Biochemist: The target is methyltransferase type 11 from Methanobacteriaceae: MLKVKKGKEKEKKKADKNSQSVDTMLIDGAHAPIYPLIAHQIISKLHITEGVAIDVGAGPASLSVAMARLSDLKIYAMDISAEVIQIAQESMEKEGLENRIKLVHGDVHQMPFPHDFADLVFSRGSMFFWKDLPTAFREIYRVLKPGGSAYVGGGFGSAEVKEKVKPQFERDPPNSIPKIPIDTLEKAVLKAGINDYTLINDDSGLWVLFKKRNQISI

The starting minibinder is: MSAEKLIELVLKVFEQLFERLRGKGLAKKLEKEMKKVKKELEKLAAKGADPAGFYFYVSMAVYYADVDD

A model of the two together, with the target as the first chain:
């Protein structure tokens, strides 16, 4: 009993210390605490747990994986990069989610989906690269069903998770992603014809939430 | 696919993204910094890192390394 625990506890304790390091969070990208936390926040705020979702700028689809695990959603994980789709394919095979998450090569400025297609559009860490924010938000609104919702932005989900990741990146300072001024973001949302939106700017990140109005026959 | 190929794909994705947004001038500016990131990805690959981890690392490094324009 103690002999086995002592030997394996030393290896477990050594592995646990290493697993608490920033290296563990970086190695386990699909399982990083950021994505389950943000997925929980999306589900908790919107209560959309079934139907069709689109993940815009999905990257390796890590947020889509977290969303699939917390819901019954069918998810279209879209990215403009064919190379990213290759990376995401390996992640889907590892997670066993090929029947829940479909990979789509597409551009947010002209998404390959019809009008009124999705119950939910979510996006993390992609909008900072969109060339034409009004067009992108207009496309997101277009593909939403009446009553469907969007959750678009970026962040780490909490100050605690952000601080755990931050020290490693400060030691390796590559160049920046442009930040979007809040005024610019809000103007773009309004220019897309979206007048009823929520802006979140807190420890979870910077997020724009909106719902497509129910049925207008014009 | 090999870890070396995954690293090349991730770095190519970010170079292409910056070229689309800021033009080739910024991509050249990032070249030295991306070599440092490449070395770090090679260390993570030696530890058996998941491909999503490579993309996550680069995205976080870029997000936090925002220097003045």
């Amino acid at each position: 009993m103690l002999k086995v625990k002592k030997g394996k506890e030393k290896e477990k304790k050594k592995a646990d210390k290493n697993s608490q390091s920033v290296d563990t969070m970086l190695i386990d990208g699909a399982h990083a605490p950021i994505y389950p936390l943000i997925a929980h926040q999306i589900i908790s705020k919107l209560h959309i747990t079934e139907g069709v979702a689109i993940d815009v700028g999905a990257g390796p689809a890590s947020l889509s994986v977290a969303m699939a695990r917390l819901s019954d959603l069918k998810i279209y994980a879209m990215d403009i990069s064919a190379e990213v789709i290759q990376i995401a394919q390996e992640s889907m095979e590892k997670e066993g989610l090929e029947n829940r998450i479909k990979l789509v090569h597409g551009d947010v400025h002209q998404m390959p989906f019809p009008h009124d297609f999705a119950d939910l559009v979510f996006s993390r860490g992609s909008m900072f690269f969109w060339k034409d924010l009004p067009t992108a938000f207009r496309e997101i609104y277009r593909v939403l069903k009446p009553g469907g919702s969007a959750y678009v932005g970026g962040g780490f989900g909490s100050a605690e998770v952000k601080e755990k990741v931050k020290p490693q990146f400060e030691r390796d300072p590559p160049n920046s992603i442009p930040k979007i001024p809040i005024d610019t973001l809000e103007k773009a949302v309004l220019k897309a014809g979206i007048n009823d939106y929520t802006l979140i700017n807190d420890d979870s990140g910077l997020w724009v939430l909106f719902k497509k109005r129910n049925q207008i026959s014009i | 696919m090999s870890a070396e190929k995954l690293i090349e794909l991730v770095l190519k994705v970010f170079e292409q993204l910056f070229e689309r947004l800021r033009g080739k001038g910024l991509a050249k500016k990032l070249e030295k910094e991306m070599k440092k990131v490449k070395k770090e990805l090679e260390k993570l690959a030696a530890k058996g890192a998941d491909p999503a981890g490579f993309y996550f690392y680069v995205s976080m490094a870029v997000y936090y390394a925002d220097v003045d324009d």

Structural biologist: All the structures and binding effects we discuss are predicted by computation, and none is measured.

Biochemist: What does R22->Y/Y63->H do, in the binder's first and third helices?

Structural biologist: The starting design has no reliable placement, so the old residues have no contacts to describe. The predicted effect is strongly positive, and this becomes the working design. Y22 rests on the target's I177, and H63 on its K179. Both rings may help seat the binder, but neither can be credited alone.

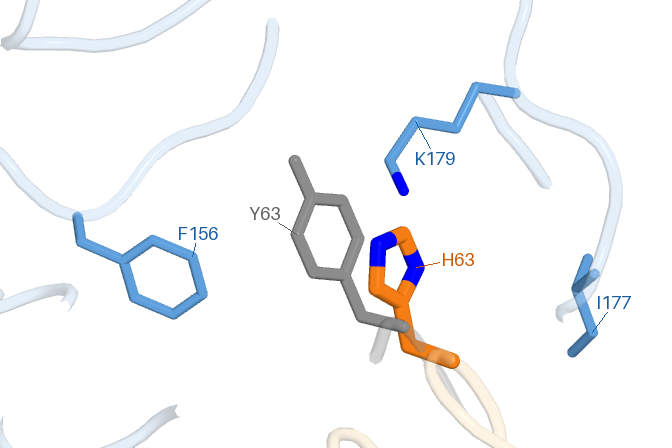
Y63->H near target F156, I177 and K179, with the old side chain gray, the new one orange and target residues blue. Each close-up shows one of several predicted models, with close polar atoms joined by dashes; only those that persist from model to model count as bonds in the text.

Biochemist: And E40->K, in the second helix?

Structural biologist: E40 has no consistent target contact. The modelled interaction gets stronger, so lysine is kept. It only grazes target S19 and D23, while binder F14 gains contact with target F129. A positive charge probably suits the neighborhood of acidic D23 better.

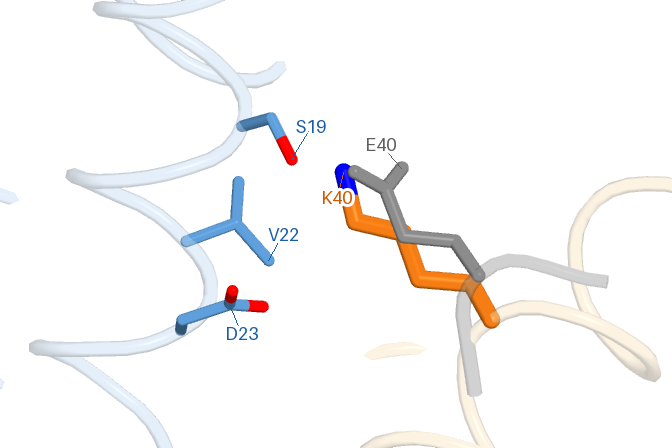
E40->K beside target S19, V22 and D23.

Biochemist: What about M60->L, in the third helix?

Structural biologist: M60 lies against target F156 and F169. Predicted affinity is essentially unchanged, and methionine stays. Leucine reaches the same rings, suggesting that either hydrophobic side chain serves.

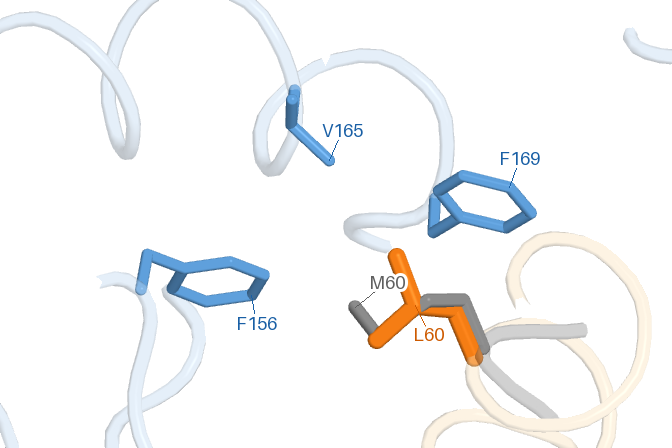
M60->L with target F156, V165 and F169.

Biochemist: How does V10->A fare, in the first helix?

Structural biologist: V10 just brushes target I87. The design comes out ahead in the prediction, and alanine is carried forward. A10 has no lasting contact, but binder Y22, F54 and Y57 now meet target P178, L26 and M25, respectively. The benefit may be indirect, through how the helices settle.

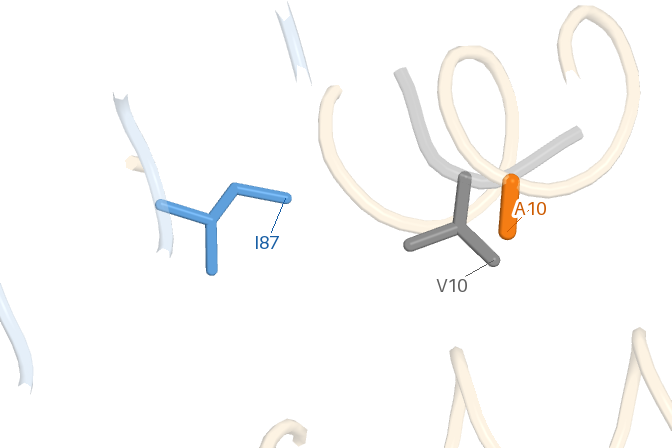
V10->A near target I87.

Biochemist: What happens with F56->Y, in the third helix?

Structural biologist: F56 sits against target H31, I34 and V165. Predicted affinity is much lower. Tyrosine keeps the first two contacts but loses V165. Its hydroxyl may be costly to bury in this largely hydrophobic spot.

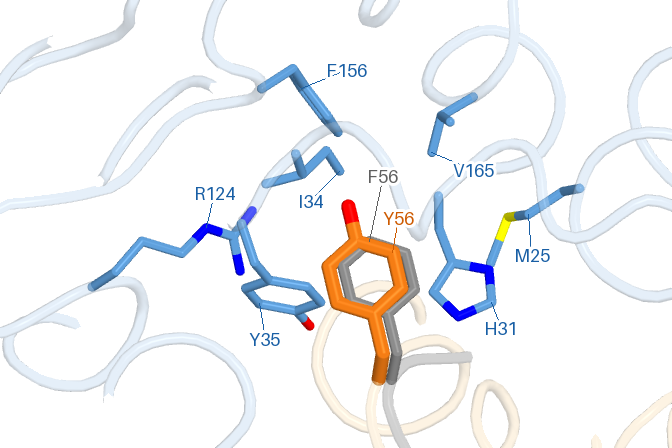
F56->Y among target H31, I34 and V165.

Biochemist: And L21->M/F54->L, in the first and third helices?

Structural biologist: L21 touches target F129 and K131, and F54 touches target L26. The predicted effect is negative. M21 trades target F129 for W130, and L54 has no stable contact. Either loss of hydrophobic packing could be responsible.

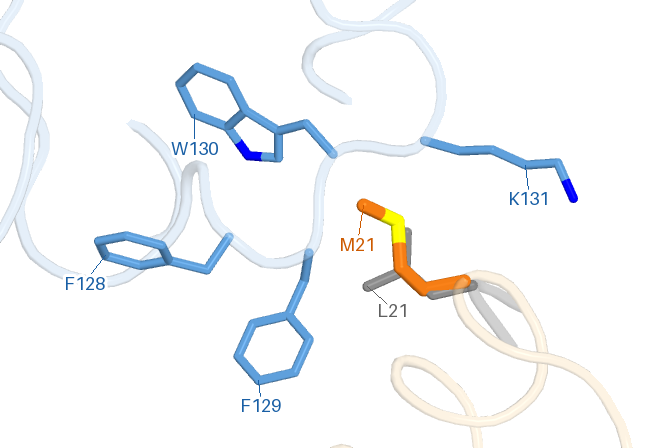
L21->M beside target F129, W130 and K131.

Biochemist: What about F14->L/Y64->R, in those same helices?

Structural biologist: F14 meets target F129, while Y64 lies against target K166 and F169 and makes a backbone hydrogen bond to N175. This design is far less likely to bind, by the model. It has no dependable placement, so its contacts are unknown. Losing either aromatic ring, or adding the charge, might explain that.

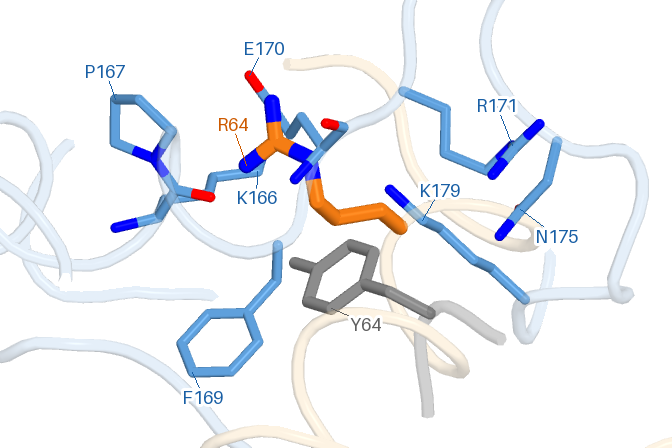
Y64->R overlaid on the earlier design's pose, near target K166, F169 and N175.

Biochemist: What does L21->D do?

Structural biologist: The working design still has leucine against target F129 and K131. The modelled interaction gets much weaker. Aspartate retains only K131, and that nearby positive charge apparently cannot compensate for putting a carboxylate beside an aromatic patch.

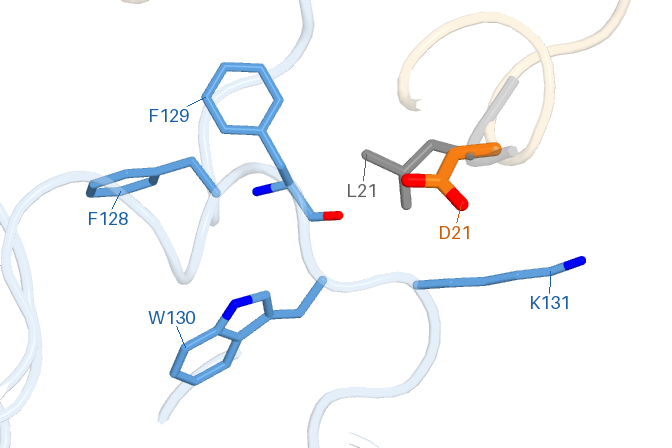
L21->D with target F129, W130 and K131.

Biochemist: And L9->E/K40->E, in the first and second helices?

Structural biologist: L9 contacts target E83 and I87, and K40 by now rests on target V22. The design comes out far behind in the prediction, with no trustworthy pose. Glutamates near target E83 and D23 could be repelled, though their separate effects are unresolved here.

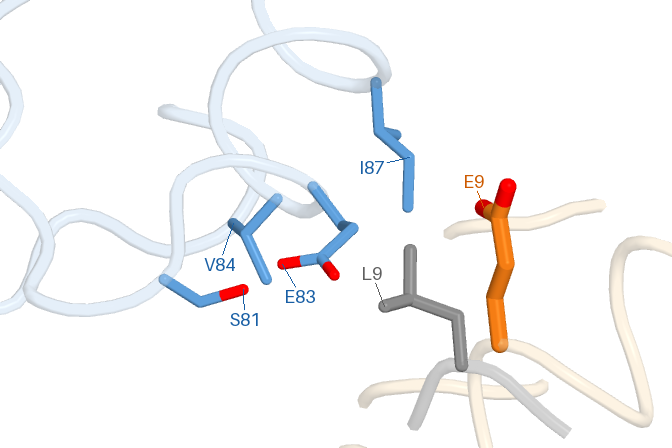
L9->E superimposed on the earlier design's pose, near target E83, V84 and I87.

Biochemist: How about Y57->L, in the third helix?

Structural biologist: Y57 spans target M25, L26 and F169. Predicted affinity is lower. Leucine keeps L26 and F169 but misses M25, perhaps because it lacks the ring's reach.

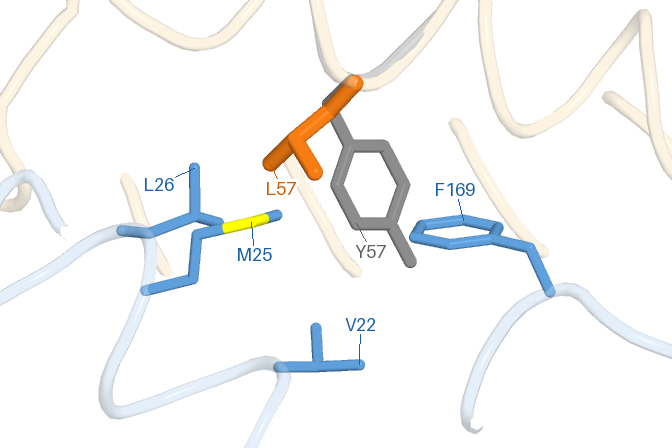
Y57->L among target M25, L26 and F169.

Biochemist: What comes of A49->Y, in the loop before the third helix?

Structural biologist: A49 lightly touches target L26 and I27. The predicted effect is strongly negative. Tyrosine hydrogen-bonds to target D23 and lies against D23 and I27, so its contacts don't explain the result. The loop may accommodate bulk poorly.

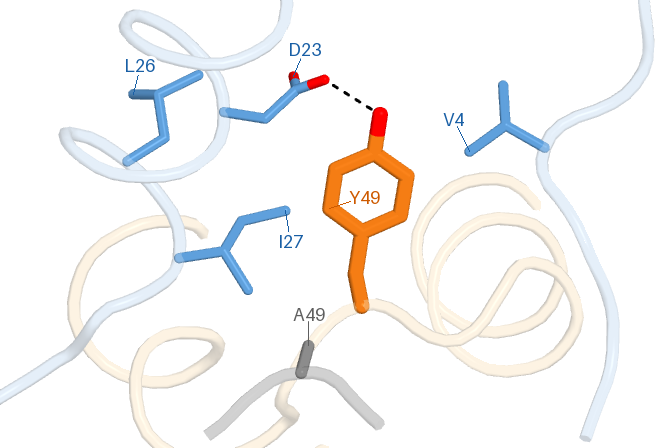
A49->Y near target D23, L26 and I27.

Biochemist: And L6->D/S59->E, in the first and third helices?

Structural biologist: L6 rests on target I87, and S59 skims target F129. The prediction comes out about level, so neither is kept. The binder shifts, with E59 forming a salt bridge to target R124 and D6 approaching the like charge of target E90. Attraction and repulsion may cancel.

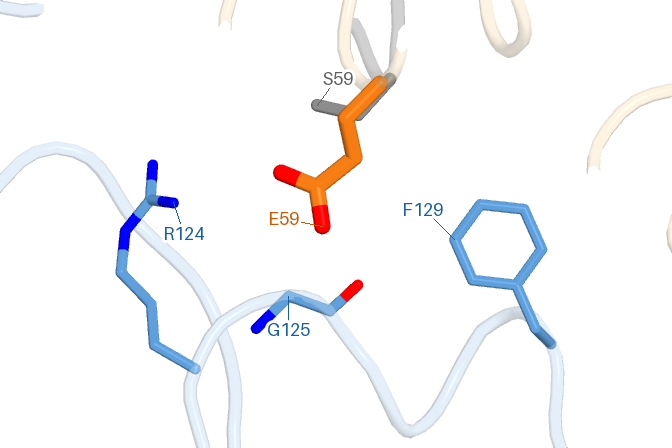
S59->E with target R124, G125 and F129.

Biochemist: What does A65->T do, in the binder's tail?

Structural biologist: A65 makes a backbone hydrogen bond to target N175. The modelled interaction gets weaker. Threonine loses that bond and only grazes target N175, S176 and I177. Its branched side chain may disfavor the backbone shape the bond needs.

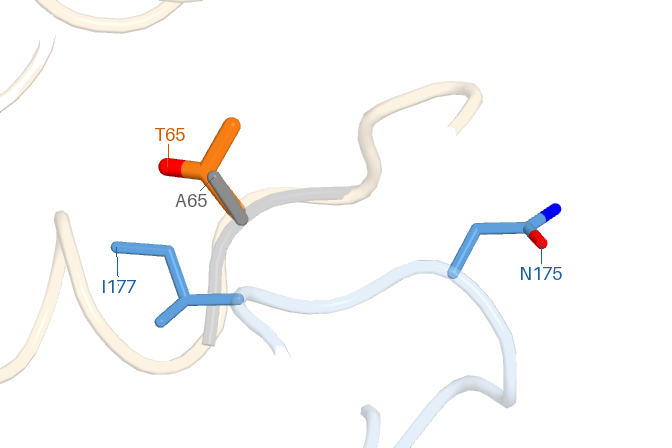
A65->T beside target N175 and I177.

Biochemist: And next door, D66->E?

Structural biologist: D66 touches target R171 and N175. Predicted affinity hardly moves, so aspartate remains. Glutamate touches only N175, which suggests that the R171 contact matters little.

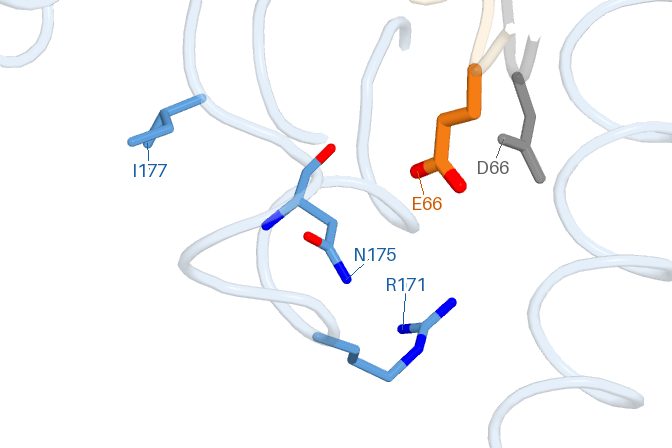
D66->E near target R171, N175 and I177.

Biochemist: How does L21->Y fare?

Structural biologist: Leucine's partners are again target F129 and K131. This design is less likely to bind, by the model. Tyrosine keeps both and adds target W130, so lost contact at this position is no explanation. Taken with the other replacements, it suggests that leucine's size and shape fit better.

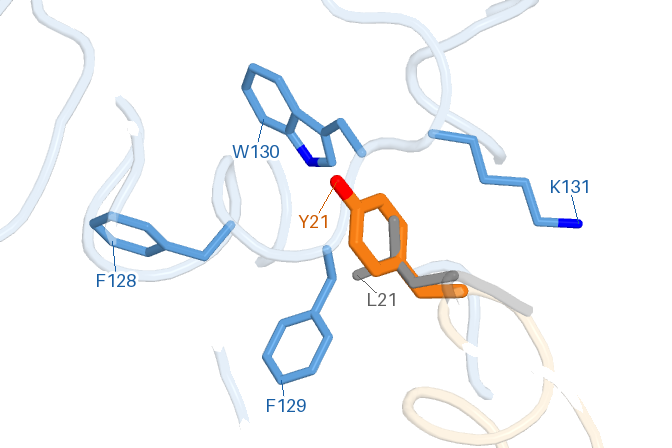
L21->Y alongside target F129, W130 and K131.

Biochemist: What about L9->P/A61->V, in the first and third helices?

Structural biologist: L9 lies against target E83 and I87, and A61 against target F169. The pair comes out behind in the prediction. In a shifted pose, P9 keeps leucine's partners and adds target Q86, while V61 loses its contact. Proline may distort the helix, but valine could also contribute.

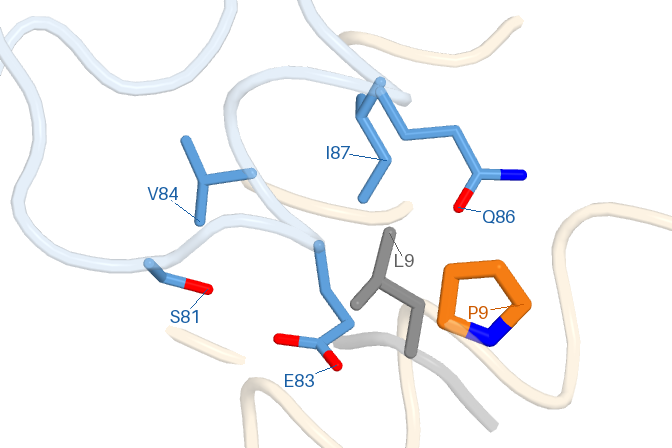
L9->P with target E83, Q86 and I87.

Biochemist: And L9->G alone?

Structural biologist: It replaces the same leucine against target E83 and I87. Predicted affinity is lower. Glycine scarcely reaches E83, and the binder moves. Leucine probably provides both packing surface and helix stability.

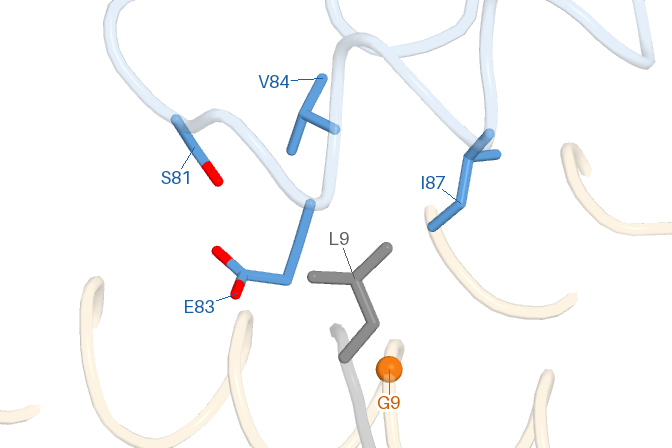
L9->G near target E83, V84 and I87.

Biochemist: What happens with D50->S, in the loop before the third helix?

Structural biologist: D50 makes only glancing contact with target L26. The modelled interaction gets much stronger, and serine joins the working design. The pose shifts, and S50 hydrogen-bonds to the backbone of target I27 through both its backbone and its side chain. A small, neutral residue may approach more easily than aspartate, particularly with target D28 nearby.

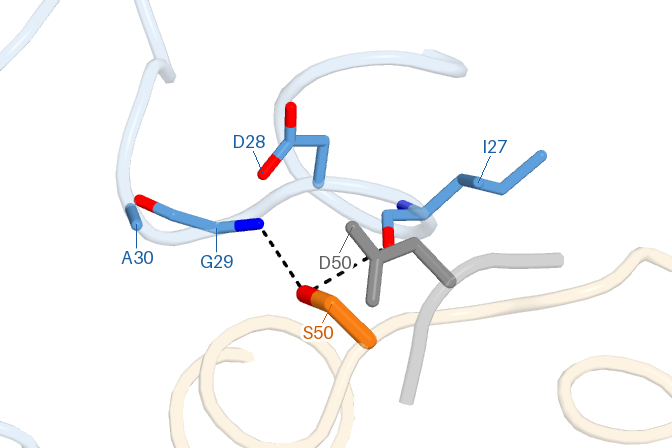
D50->S with the old binder overlaid on the new pose, beside target I27, D28 and G29.

Biochemist: Which design is best overall?

Structural biologist: The one carrying V10->A/R22->Y/E40->K/D50->S/Y63->H, which comes out far ahead of the start in the prediction and has a confidently modelled interface: MSAEKLIELALKVFEQLFERLYGKGLAKKLEKEMKKVKKKLEKLAAKGASPAGFYFYVSMAVHYADVDD

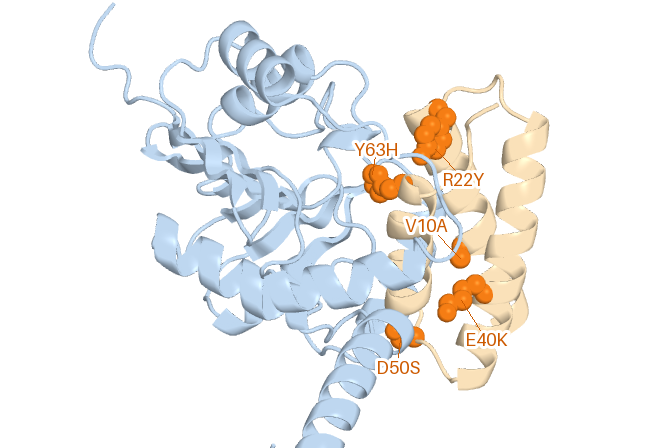
The whole final complex, with the target pale blue, the binder pale orange and side chains that differ from the start as orange spheres.

Biochemist: So what does this target want from a binder?

Structural biologist: The predictions favor a hydrophobic, aromatic face on the third helix. Binder F56 meets target M25, L26, I34 and V165, while binder Y57, M60, A61 and Y64 gather around target F169. Position 56 prefers phenylalanine to tyrosine, 57 prefers tyrosine to leucine, and 60 accepts methionine or leucine.

On the first helix, they favor leucines at 9 and 21, against target I87 and F129, respectively. Binder Y22 and H63, supported only as a pair, put rings against target P178 and I177. Small residues suit binder positions 10, 49 and 65, lysine is preferred to glutamate at 40, and serine at 50 ties the loop to the target's backbone.

By the model, the things to avoid are acidic side chains at binder positions 21 and 50, a bulky ring at 49, an added hydroxyl at 56, and helix-breaking residues at 9.